A minibinder against an AraC-type DNA-binding protein from Psychroflexus

The site on this AraC-type DNA-binding protein from Psychroflexus posed a problem of mixed chemistry. Its largely helical surface set aliphatic and aromatic side chains among acidic and basic ones, so a binder had to cover the nonpolar patches without stranding the charges beside them. The starting design was a 68-residue minibinder that met the target mainly through its first two helices.

Target sequence: MSEKIYIKNMVCPRCISAVESILKQLHVNYKKIRLGEVDLDAKLNLSQLNKLSEKLKNQGFQLIQDHKTSLVERIKALVIDRIHYSSKLEDSSWATYLNKHLHLDYKYLSSLFSSQENMTLEHYIISQKTERVKELLVYDELSLKEIADQLDYSSSAYLSSQFKQQTGQSPTAYKQSQNKDRKSLDEI

Starting binder: QGIPAAASYLFMALLRVYMRRAAHYRRKDGKLSPEDQERILRSLYRQFAPFYPDLSFEDFKRNMLAAS

Co-folded model of the target and the binder:
Amino acid sequence: MSEKIYIKNMVCPRCISAVESILKQLHVNYKKIRLGEVDLDAKLNLSQLNKLSEKLKNQGFQLIQDHKTSLVERIKALVIDRIHYSSKLEDSSWATYLNKHLHLDYKYLSSLFSSQENMTLEHYIISQKTERVKELLVYDELSLKEIADQLDYSSSAYLSSQFKQQTGQSPTAYKQSQNKDRKSLDEI
Amino acid sequence: QGIPAAASYLFMALLRVYMRRAAHYRRKDGKLSPEDQERILRSLYRQFAPFYPDLSFEDFKRNMLAAS
Repeated sequence: MSEKIYIKNMVCPRCISAVESILKQLHVNYKKIRLGEVDLDAKLNLSQLNKLSEKLKNQGFQLIQDHKTSLVERIKALVIDRIHYSSKLEDSSWATYLNKHLHLDYKYLSSLFSSQENMTLEHYIISQKTERVKELLVYDELSLKEIADQLDYSSSAYLSSQFKQQTGQSPTAYKQSQNKDRKSLDEI
Repeated sequence: QGIPAAASYLFMALLRVYMRRAAHYRRKDGKLSPEDQERILRSLYRQFAPFYPDLSFEDFKRNMLAAS
């Protein structure tokens, strides 16, 4: 039986090598290792889990044995990846996108997110879109219509309304407040 | 606090955003100015901090730069 385990603090290629070394020391076979995640060939018994947890901790890592906590962190990362990367994305709903990567129903993921966090998954998605709009406004390379199209807003008017609701400012006012700060830095 | 800096799926997603933004701001002079670096890091920290309130900005910055 295969099992996925999740490891905190595993954020760089050297971390992958360190975790591989620990797994080899413990004679734990694995199919695949990625940043923060290991696909094991078989479920670990309690003794193996305790030894693995101790060796990981000694190297500054932490075995996450709470799948719900790890799953919520994966949801956040997937939302950021979809919104903040400029790579081409399919025209799919959030439910389809999250199901493709996590193999769980959106209703379950949304409920889990709300139970672990002080906000709904839907609010988190809106907040991340708002942060991306802020970034694109400051870059000043796209029109508001182009930003709305890129982030799948129905219109620039809708984007403006939601942005103002989230930030208290229109996109134009936000952009001007940020350009004033940048001009001051550039004049030094 | 080592947890948010090193293992988080959220931290890794923000690291990728950092690298893209840093590349964007380098195009004028070939280097990322300390002021632009600070601005980018503070923006990302605001997104990270609500979920990991015990992590200071300076610790977040240190971990992000070490990982980049």

Every structure and binding effect described here was predicted by computation, and none was measured in a laboratory. Each trial was made on the best design so far, called the incumbent, and compared with it. All edits were to the binder.

Trial 1 made R16V in the first helix, where the arginine formed a salt bridge with target D81 and lay against target Y85. The predicted consequence for complex formation was a loss. The variant could not be placed reliably on the target. Valine is short and uncharged, so it probably could replace neither the ion pair nor the reach to the ring.

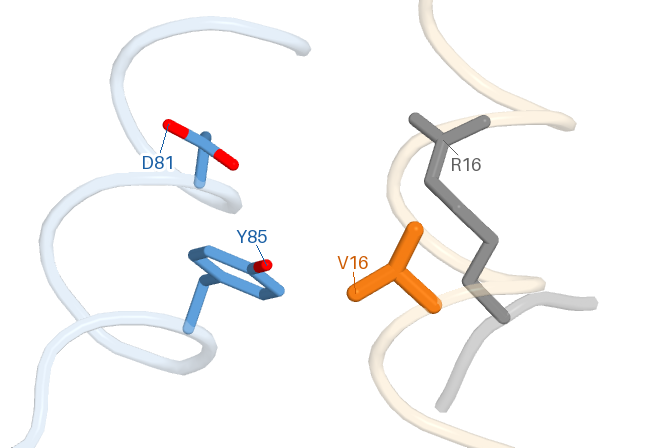
R16V beside target D81 and Y85, with the old side chain in gray, the new one in orange and target residues in blue. These views use one predicted model apiece and draw its polar contacts as dashes; the description keeps to bonds found in a majority of the models.

Trial 2 made A5V in the N-terminal loop, where the alanine had no persistent contact with the target. The edit left predicted affinity about unchanged, and the incumbent was kept. The binder settled somewhat differently, but valine found no lasting partner either, which suggested that its extra bulk had little to act on.

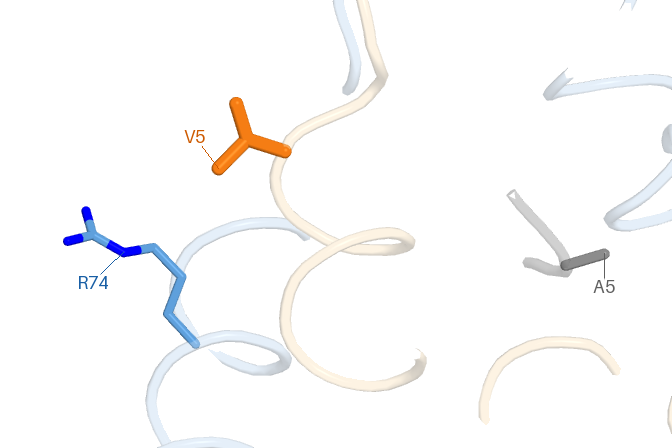
A5V near target R74, with the old binder superposed on the new pose.

Trial 3 combined A13T and F51N. A13, in the first helix, sat against target A77 and I80, while F51, in the second, nestled among target K76, E117, M119 and Y124. The predicted call was reduced binding, with no dependable arrangement of the complex. Both edits put polar groups where nonpolar ones had been in contact, and either could have been responsible.

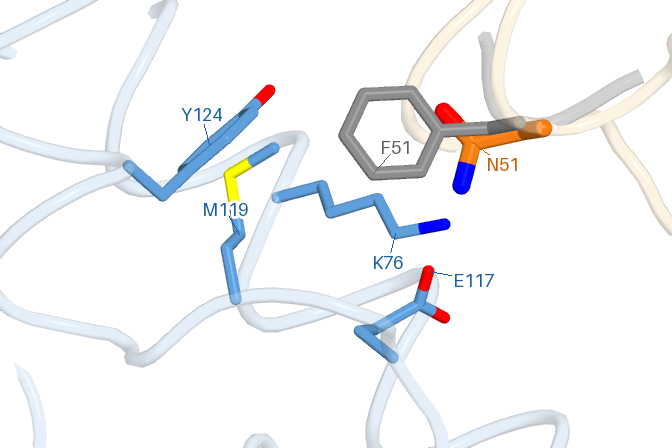
F51N with target K76, E117, M119 and Y124, the variant overlaid on the earlier design's pose.

Trial 4 paired V17L with Y52K. V17, in the first helix, rested on target H84, and Y52, in the loop after the second helix, hydrogen-bonded to target E73. With both edits, the modelled complex appeared less stable than the incumbent's, and its geometry was uncertain. Lysine could in principle pair with the glutamate, but it lacks tyrosine's rigid ring, and leucine may have fitted the histidine less well. The two effects could not be separated.

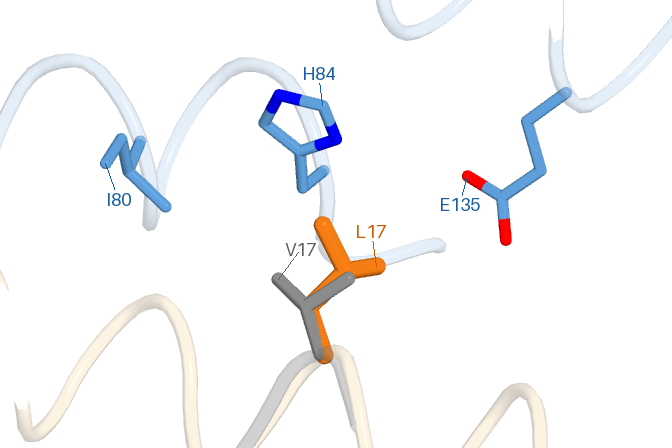
V17L with target I80, H84 and E135, the variant overlaid on the earlier design's pose.

Trial 5 made L10F in the first helix, where the leucine touched target I80. Once the edit was made, the predicted interaction was greatly strengthened, and the variant became the incumbent. Phenylalanine kept the contact with I80 and added target K76. A lysine offers a long hydrocarbon stem below its charge, and the broad ring probably covered that stem and the isoleucine together, burying more nonpolar surface than leucine had.

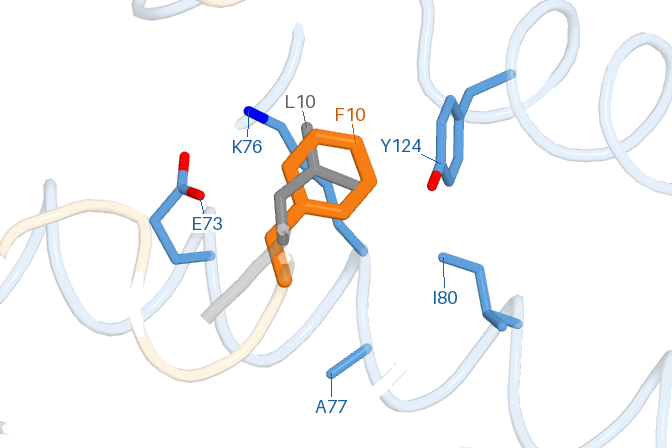
L10F among target E73, K76, A77, I80 and Y124.

Trial 6 made P50V in the second helix, at a proline with no regular target partner. For predicted complex formation it made little difference, and the edit was not retained. Valine grazed target M119, the binder moved, and binder A5 lost a contact with target K8. So light a touch on the methionine apparently brought no net benefit.

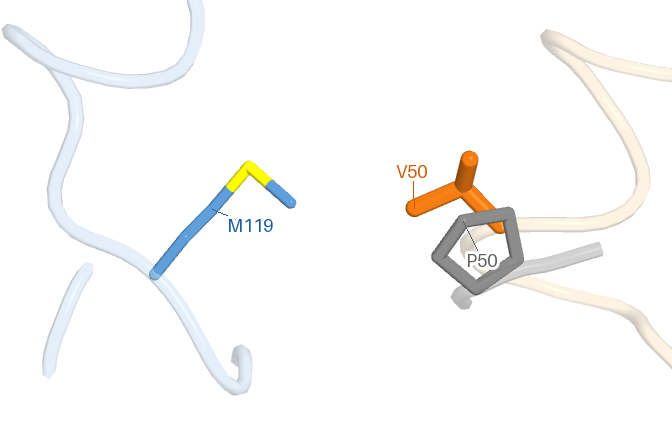
P50V beside target M119.

Trial 7 made I3M in the N-terminal loop, where the isoleucine leaned on target V11. The edit lowered predicted affinity. Methionine only brushed target R34, and the binder repositioned: its A7 met target Y6, and its Y52 replaced its A5 against target K8. Giving up a compact nonpolar contact may have mattered, though the rearrangement left the cause unclear.

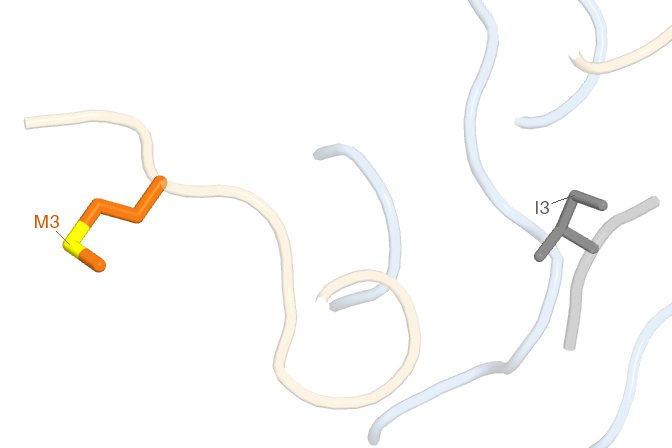
I3M, with the old binder superposed on the new pose and no target residue near enough to draw.

Trial 8 brought together M12I, A13L and Y25K, all in the first helix. M12 touched target L35, A13 touched target A77 and I80, and Y25 lay against target Y139. Binding was predicted to fall sharply, and no credible complex emerged. Leucine may have crowded the space that alanine occupied, but the variant also gave up an aromatic pairing and a flexible methionine, so no single edit could be blamed.

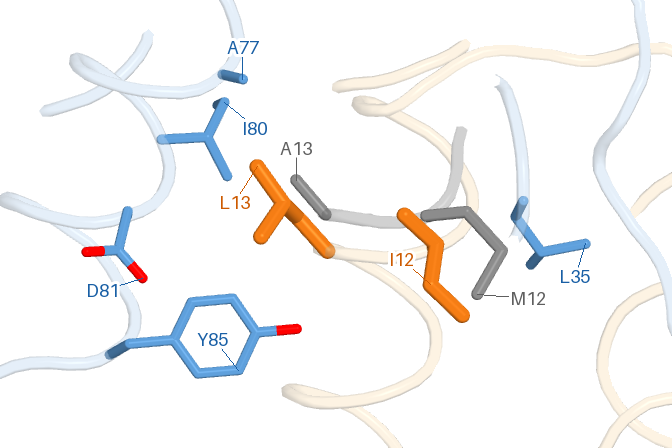
A13L and M12I with target L35, A77, I80, D81 and Y85.

Trial 9 combined D29N in the first helix with L41I in the second. Neither original residue engaged the target consistently. The modelled complex appeared more stable than the incumbent's, and both edits were carried forward. N29 made glancing contact with target R182, I41 still had no partner, and binder E35 gained a contact with target L185. These small changes did not clearly explain the gain. An effect on the binder's own helices was possible, but neither edit was tested alone.

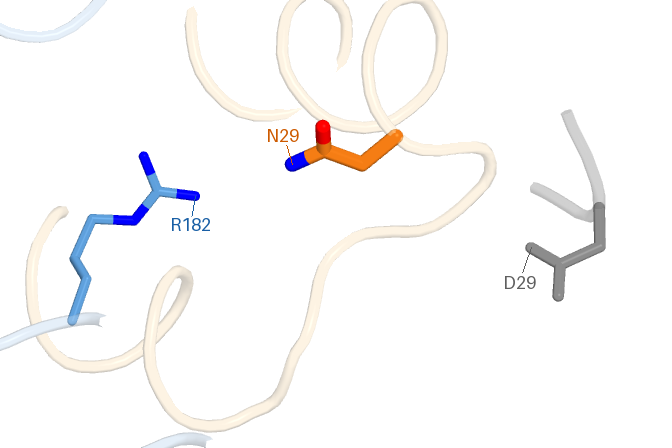
D29N near target R182, with the old binder superposed on the new pose.

Trial 10 paired A5M with F51I. A5 lightly touched target K8 and Q62, and F51 still filled its place among target K76, E117, M119 and Y124. The predicted interaction was severely undermined. M5 held no contact, and I51 kept only a trace of the one with K76. As the binder shifted, its S8 and the backbone of its Y9 hydrogen-bonded to target E73, and its R20 settled against target H84. However, binder Q47 and Y52 lost their packing against target E131 and E73, respectively. Removal of the ring was the likelier cause, in keeping with the trial containing F51N, although neither trial isolated it.

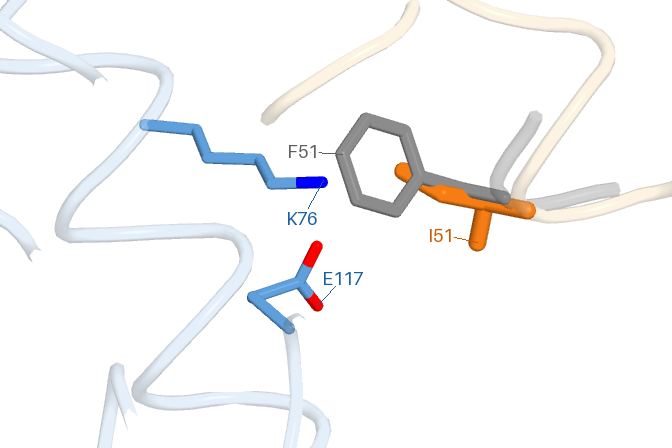
F51I with target K76 and E117, the old binder superposed on the new pose.

Trial 11 combined R16H with E35A. R16 had its salt bridge to target D81 and its contact with target Y85, while E35, in the second helix, lay against target L185. The computed result was a loss in complex formation. H16 stayed against Y85 and added a backbone hydrogen bond to it, A35 touched target L185 and D186, and binder R20 gained a hydrogen bond to target H84. The D81 salt bridge was gone, however. Together with R16V, this suggested that the charge pair mattered more than the new contacts, though E35A may have contributed.

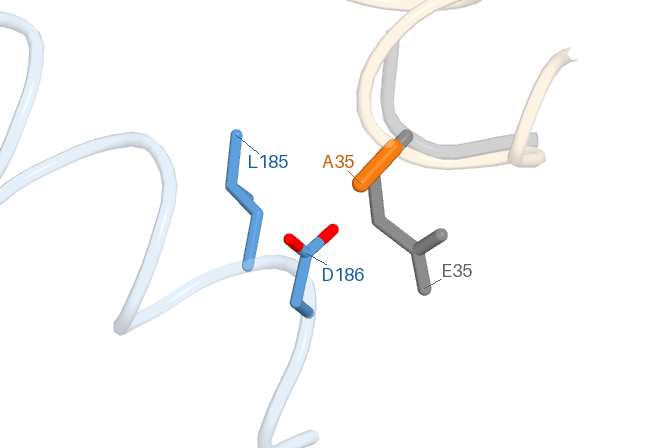
E35A beside target L185 and D186.

Trial 12 made A23D in the first helix, with S43E and P50V in the second. Of the old residues only S43 reached the target, just skimming its E131. The set raised predicted affinity, and all three edits entered the incumbent. D23 and E43 had no lasting partners, V50 again grazed target M119, and binder E35 lost its contact with target L185. The contacts did not account for the improvement. P50V alone had been neutral on an earlier incumbent, so the two acids, which lowered the binder's net positive charge, may have helped indirectly.

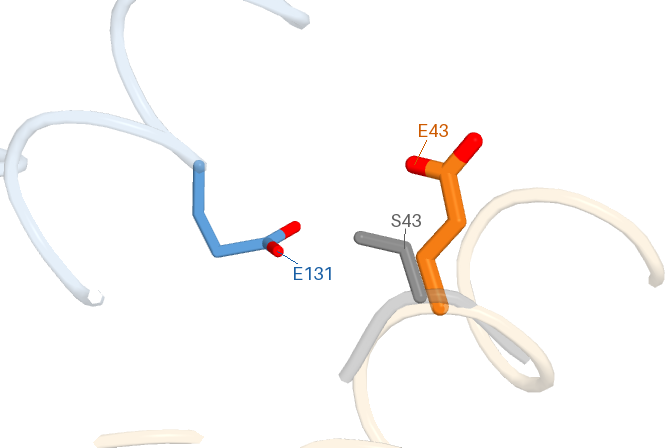
S43E near target E131.

Trial 13 paired A13P with R21A in the first helix. A13 sat against target A77 and I80, and R21 lay along target E135 and formed a salt bridge with it. The prediction was much weaker binding, with no trustworthy placement of the binder. Proline lacks the backbone hydrogen a helix needs and probably distorted this one, while alanine removed an ion pair. Either could have been costly.

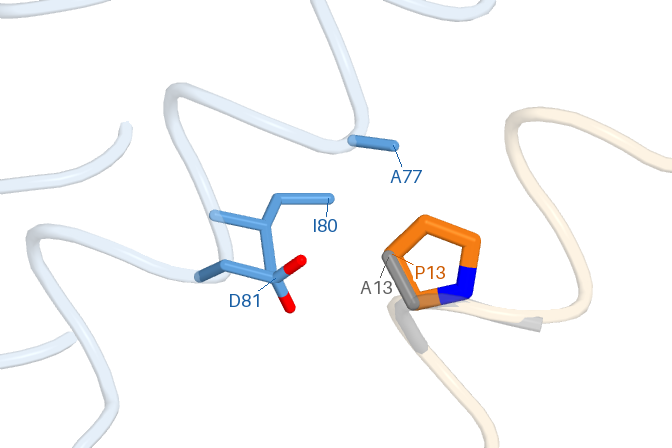
A13P with target A77, I80 and D81, the variant overlaid on the earlier design's pose.

Trial 14 made Y9F in the first helix, where the tyrosine lay against target E73 and R74. The modelled complex appeared about as stable as the incumbent's, and tyrosine was kept. Phenylalanine made the same two contacts, suggesting that the hydroxyl added little to the ring. Binder R21 lost its salt bridge with target E135, without an evident net penalty.

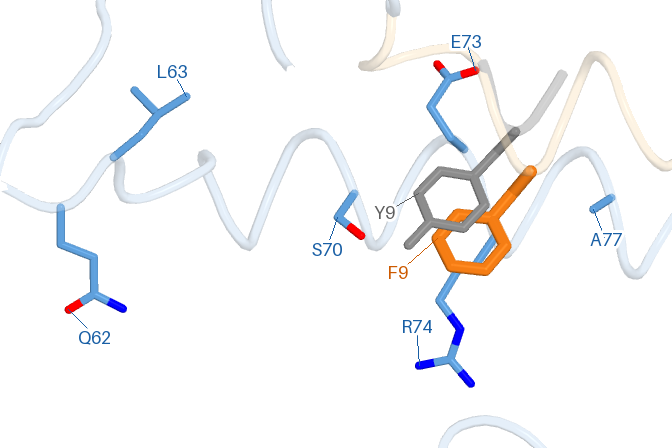
Y9F with surrounding target residues, including S70, E73, R74 and A77.

Trial 15 combined I3R, A13F and Y52W. I3 now faintly touched target L46, A13 remained against target A77 and I80, and Y52 both contacted and hydrogen-bonded to target E73. The predicted interaction was badly undermined, and the binder found no well-defined position. Phenylalanine was probably too large for alanine's place, and tryptophan could not present the same hydroxyl. Every replacement of A13 had fared poorly, consistent with a tight fit, but each had come with other edits.

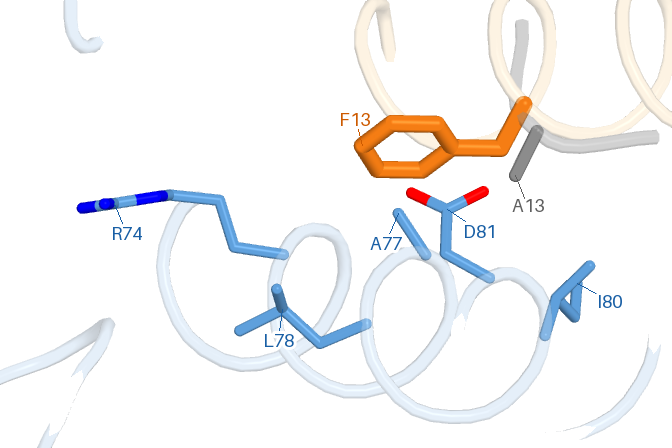
A13F with target R74, A77, L78, I80 and D81, the variant overlaid on the earlier design's pose.

Trial 16 paired A6M with R20W. A6, near the N-terminus, brushed target Q65, T69 and E73. R20, in the first helix, hydrogen-bonded to the backbone of target H84 and formed a salt bridge with target E135, despite the like charge of nearby target R132. For complex formation, the prediction was a loss. In an altered binding position, W20 lay against target Y85, R132 and Y139, M6 grazed target K8, and binder F11 and M12 met target V11 and L35, respectively. The added nonpolar contact seemingly did not repay the arginine's polar bonds, though A6M may have shared the cost.

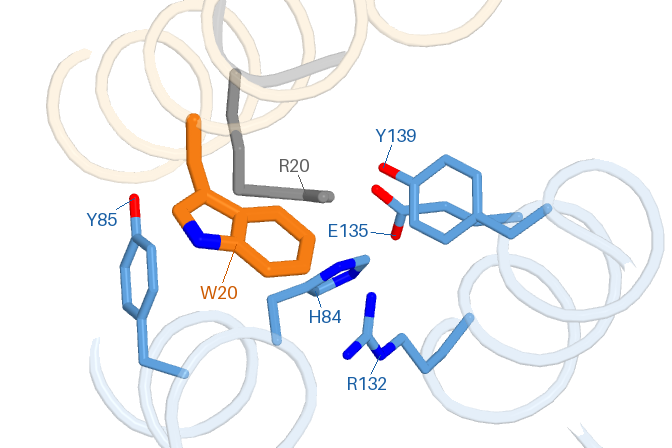
R20W among target H84, Y85, R132, E135 and Y139.

Trial 17 made L14R in the first helix, where the leucine pressed against target I80. The edit lowered predicted affinity drastically, leaving no reliable model of the complex. It most likely forced a charged group into a nonpolar contact, where the cost of shedding water would go unrepaid.

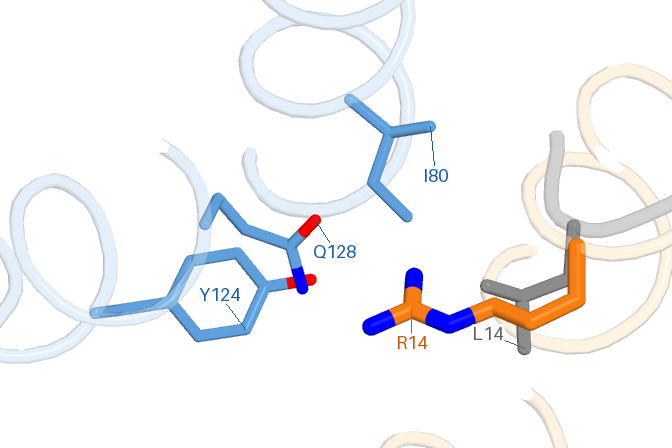
L14R with target I80, Y124 and Q128, the variant overlaid on the earlier design's pose.

Trial 18 combined F10Y and H24Y in the first helix. F10 covered target K76 and I80, and H24 rested against target Y139. The predicted call was reduced binding. Both tyrosines kept the earlier contacts, and Y24 also reached target E141 and hydrogen-bonded to it, so the contacts alone did not explain the decline. One possibility was that the hydroxyl of Y10 was partly buried without a partner, but that edit was not tried alone.

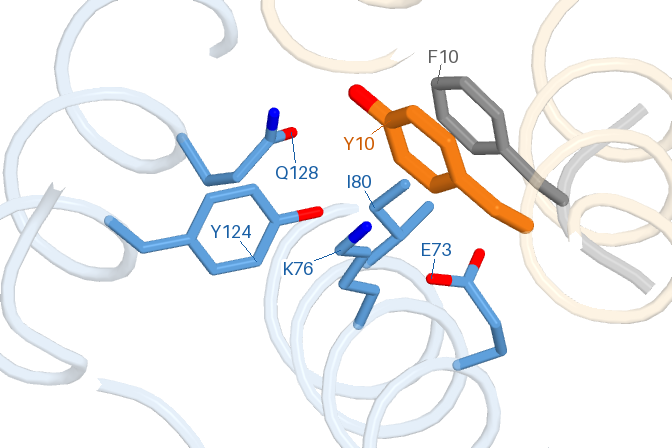
F10Y among target E73, K76, I80, Y124 and Q128.

The best design overall was the one from trial 12, carrying L10F, A23D, D29N, L41I, S43E and P50V. It was predicted to bind far better than the starting design, and its interface was modelled with confidence.

Final binder: QGIPAAASYFFMALLRVYMRRADHYRRKNGKLSPEDQERIIRELYRQFAVFYPDLSFEDFKRNMLAAS

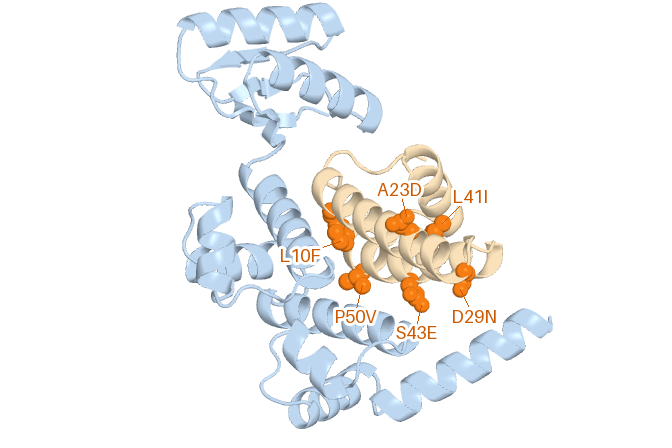
The whole final complex, with the target in pale blue, the binder in pale orange and side chains that differ from the start as orange spheres.

The predictions favored a nonpolar center built around target I80. The firmest evidence was for phenylalanine at binder position 10, reaching target K76 as well, and for leucine rather than a charged residue at 14. Less directly, they favored a small alanine at 13 against target A77 and a phenylalanine at 51 among target K76, E117, M119 and Y124. At binder position 9, either tyrosine or phenylalanine served against target E73 and R74.

Around that center, the predictions favored arginine at binder position 16 for target D81 and, more tentatively, arginine at 20 for target H84 and E135, and tyrosine at 52 for target E73. The final model also placed binder V17 against target H84, binder H24 and Y25 against target Y139, and binder R21, K28 and Q47 in polar bonds with target E135, E141 and Q128, respectively, though the individual worth of these was not established. The changes to avoid, on these predictions, were charge at 14, bulk or proline at 13, loss of the ring at 51, and trading the salt bridges at 16 and 20 for neutral contacts.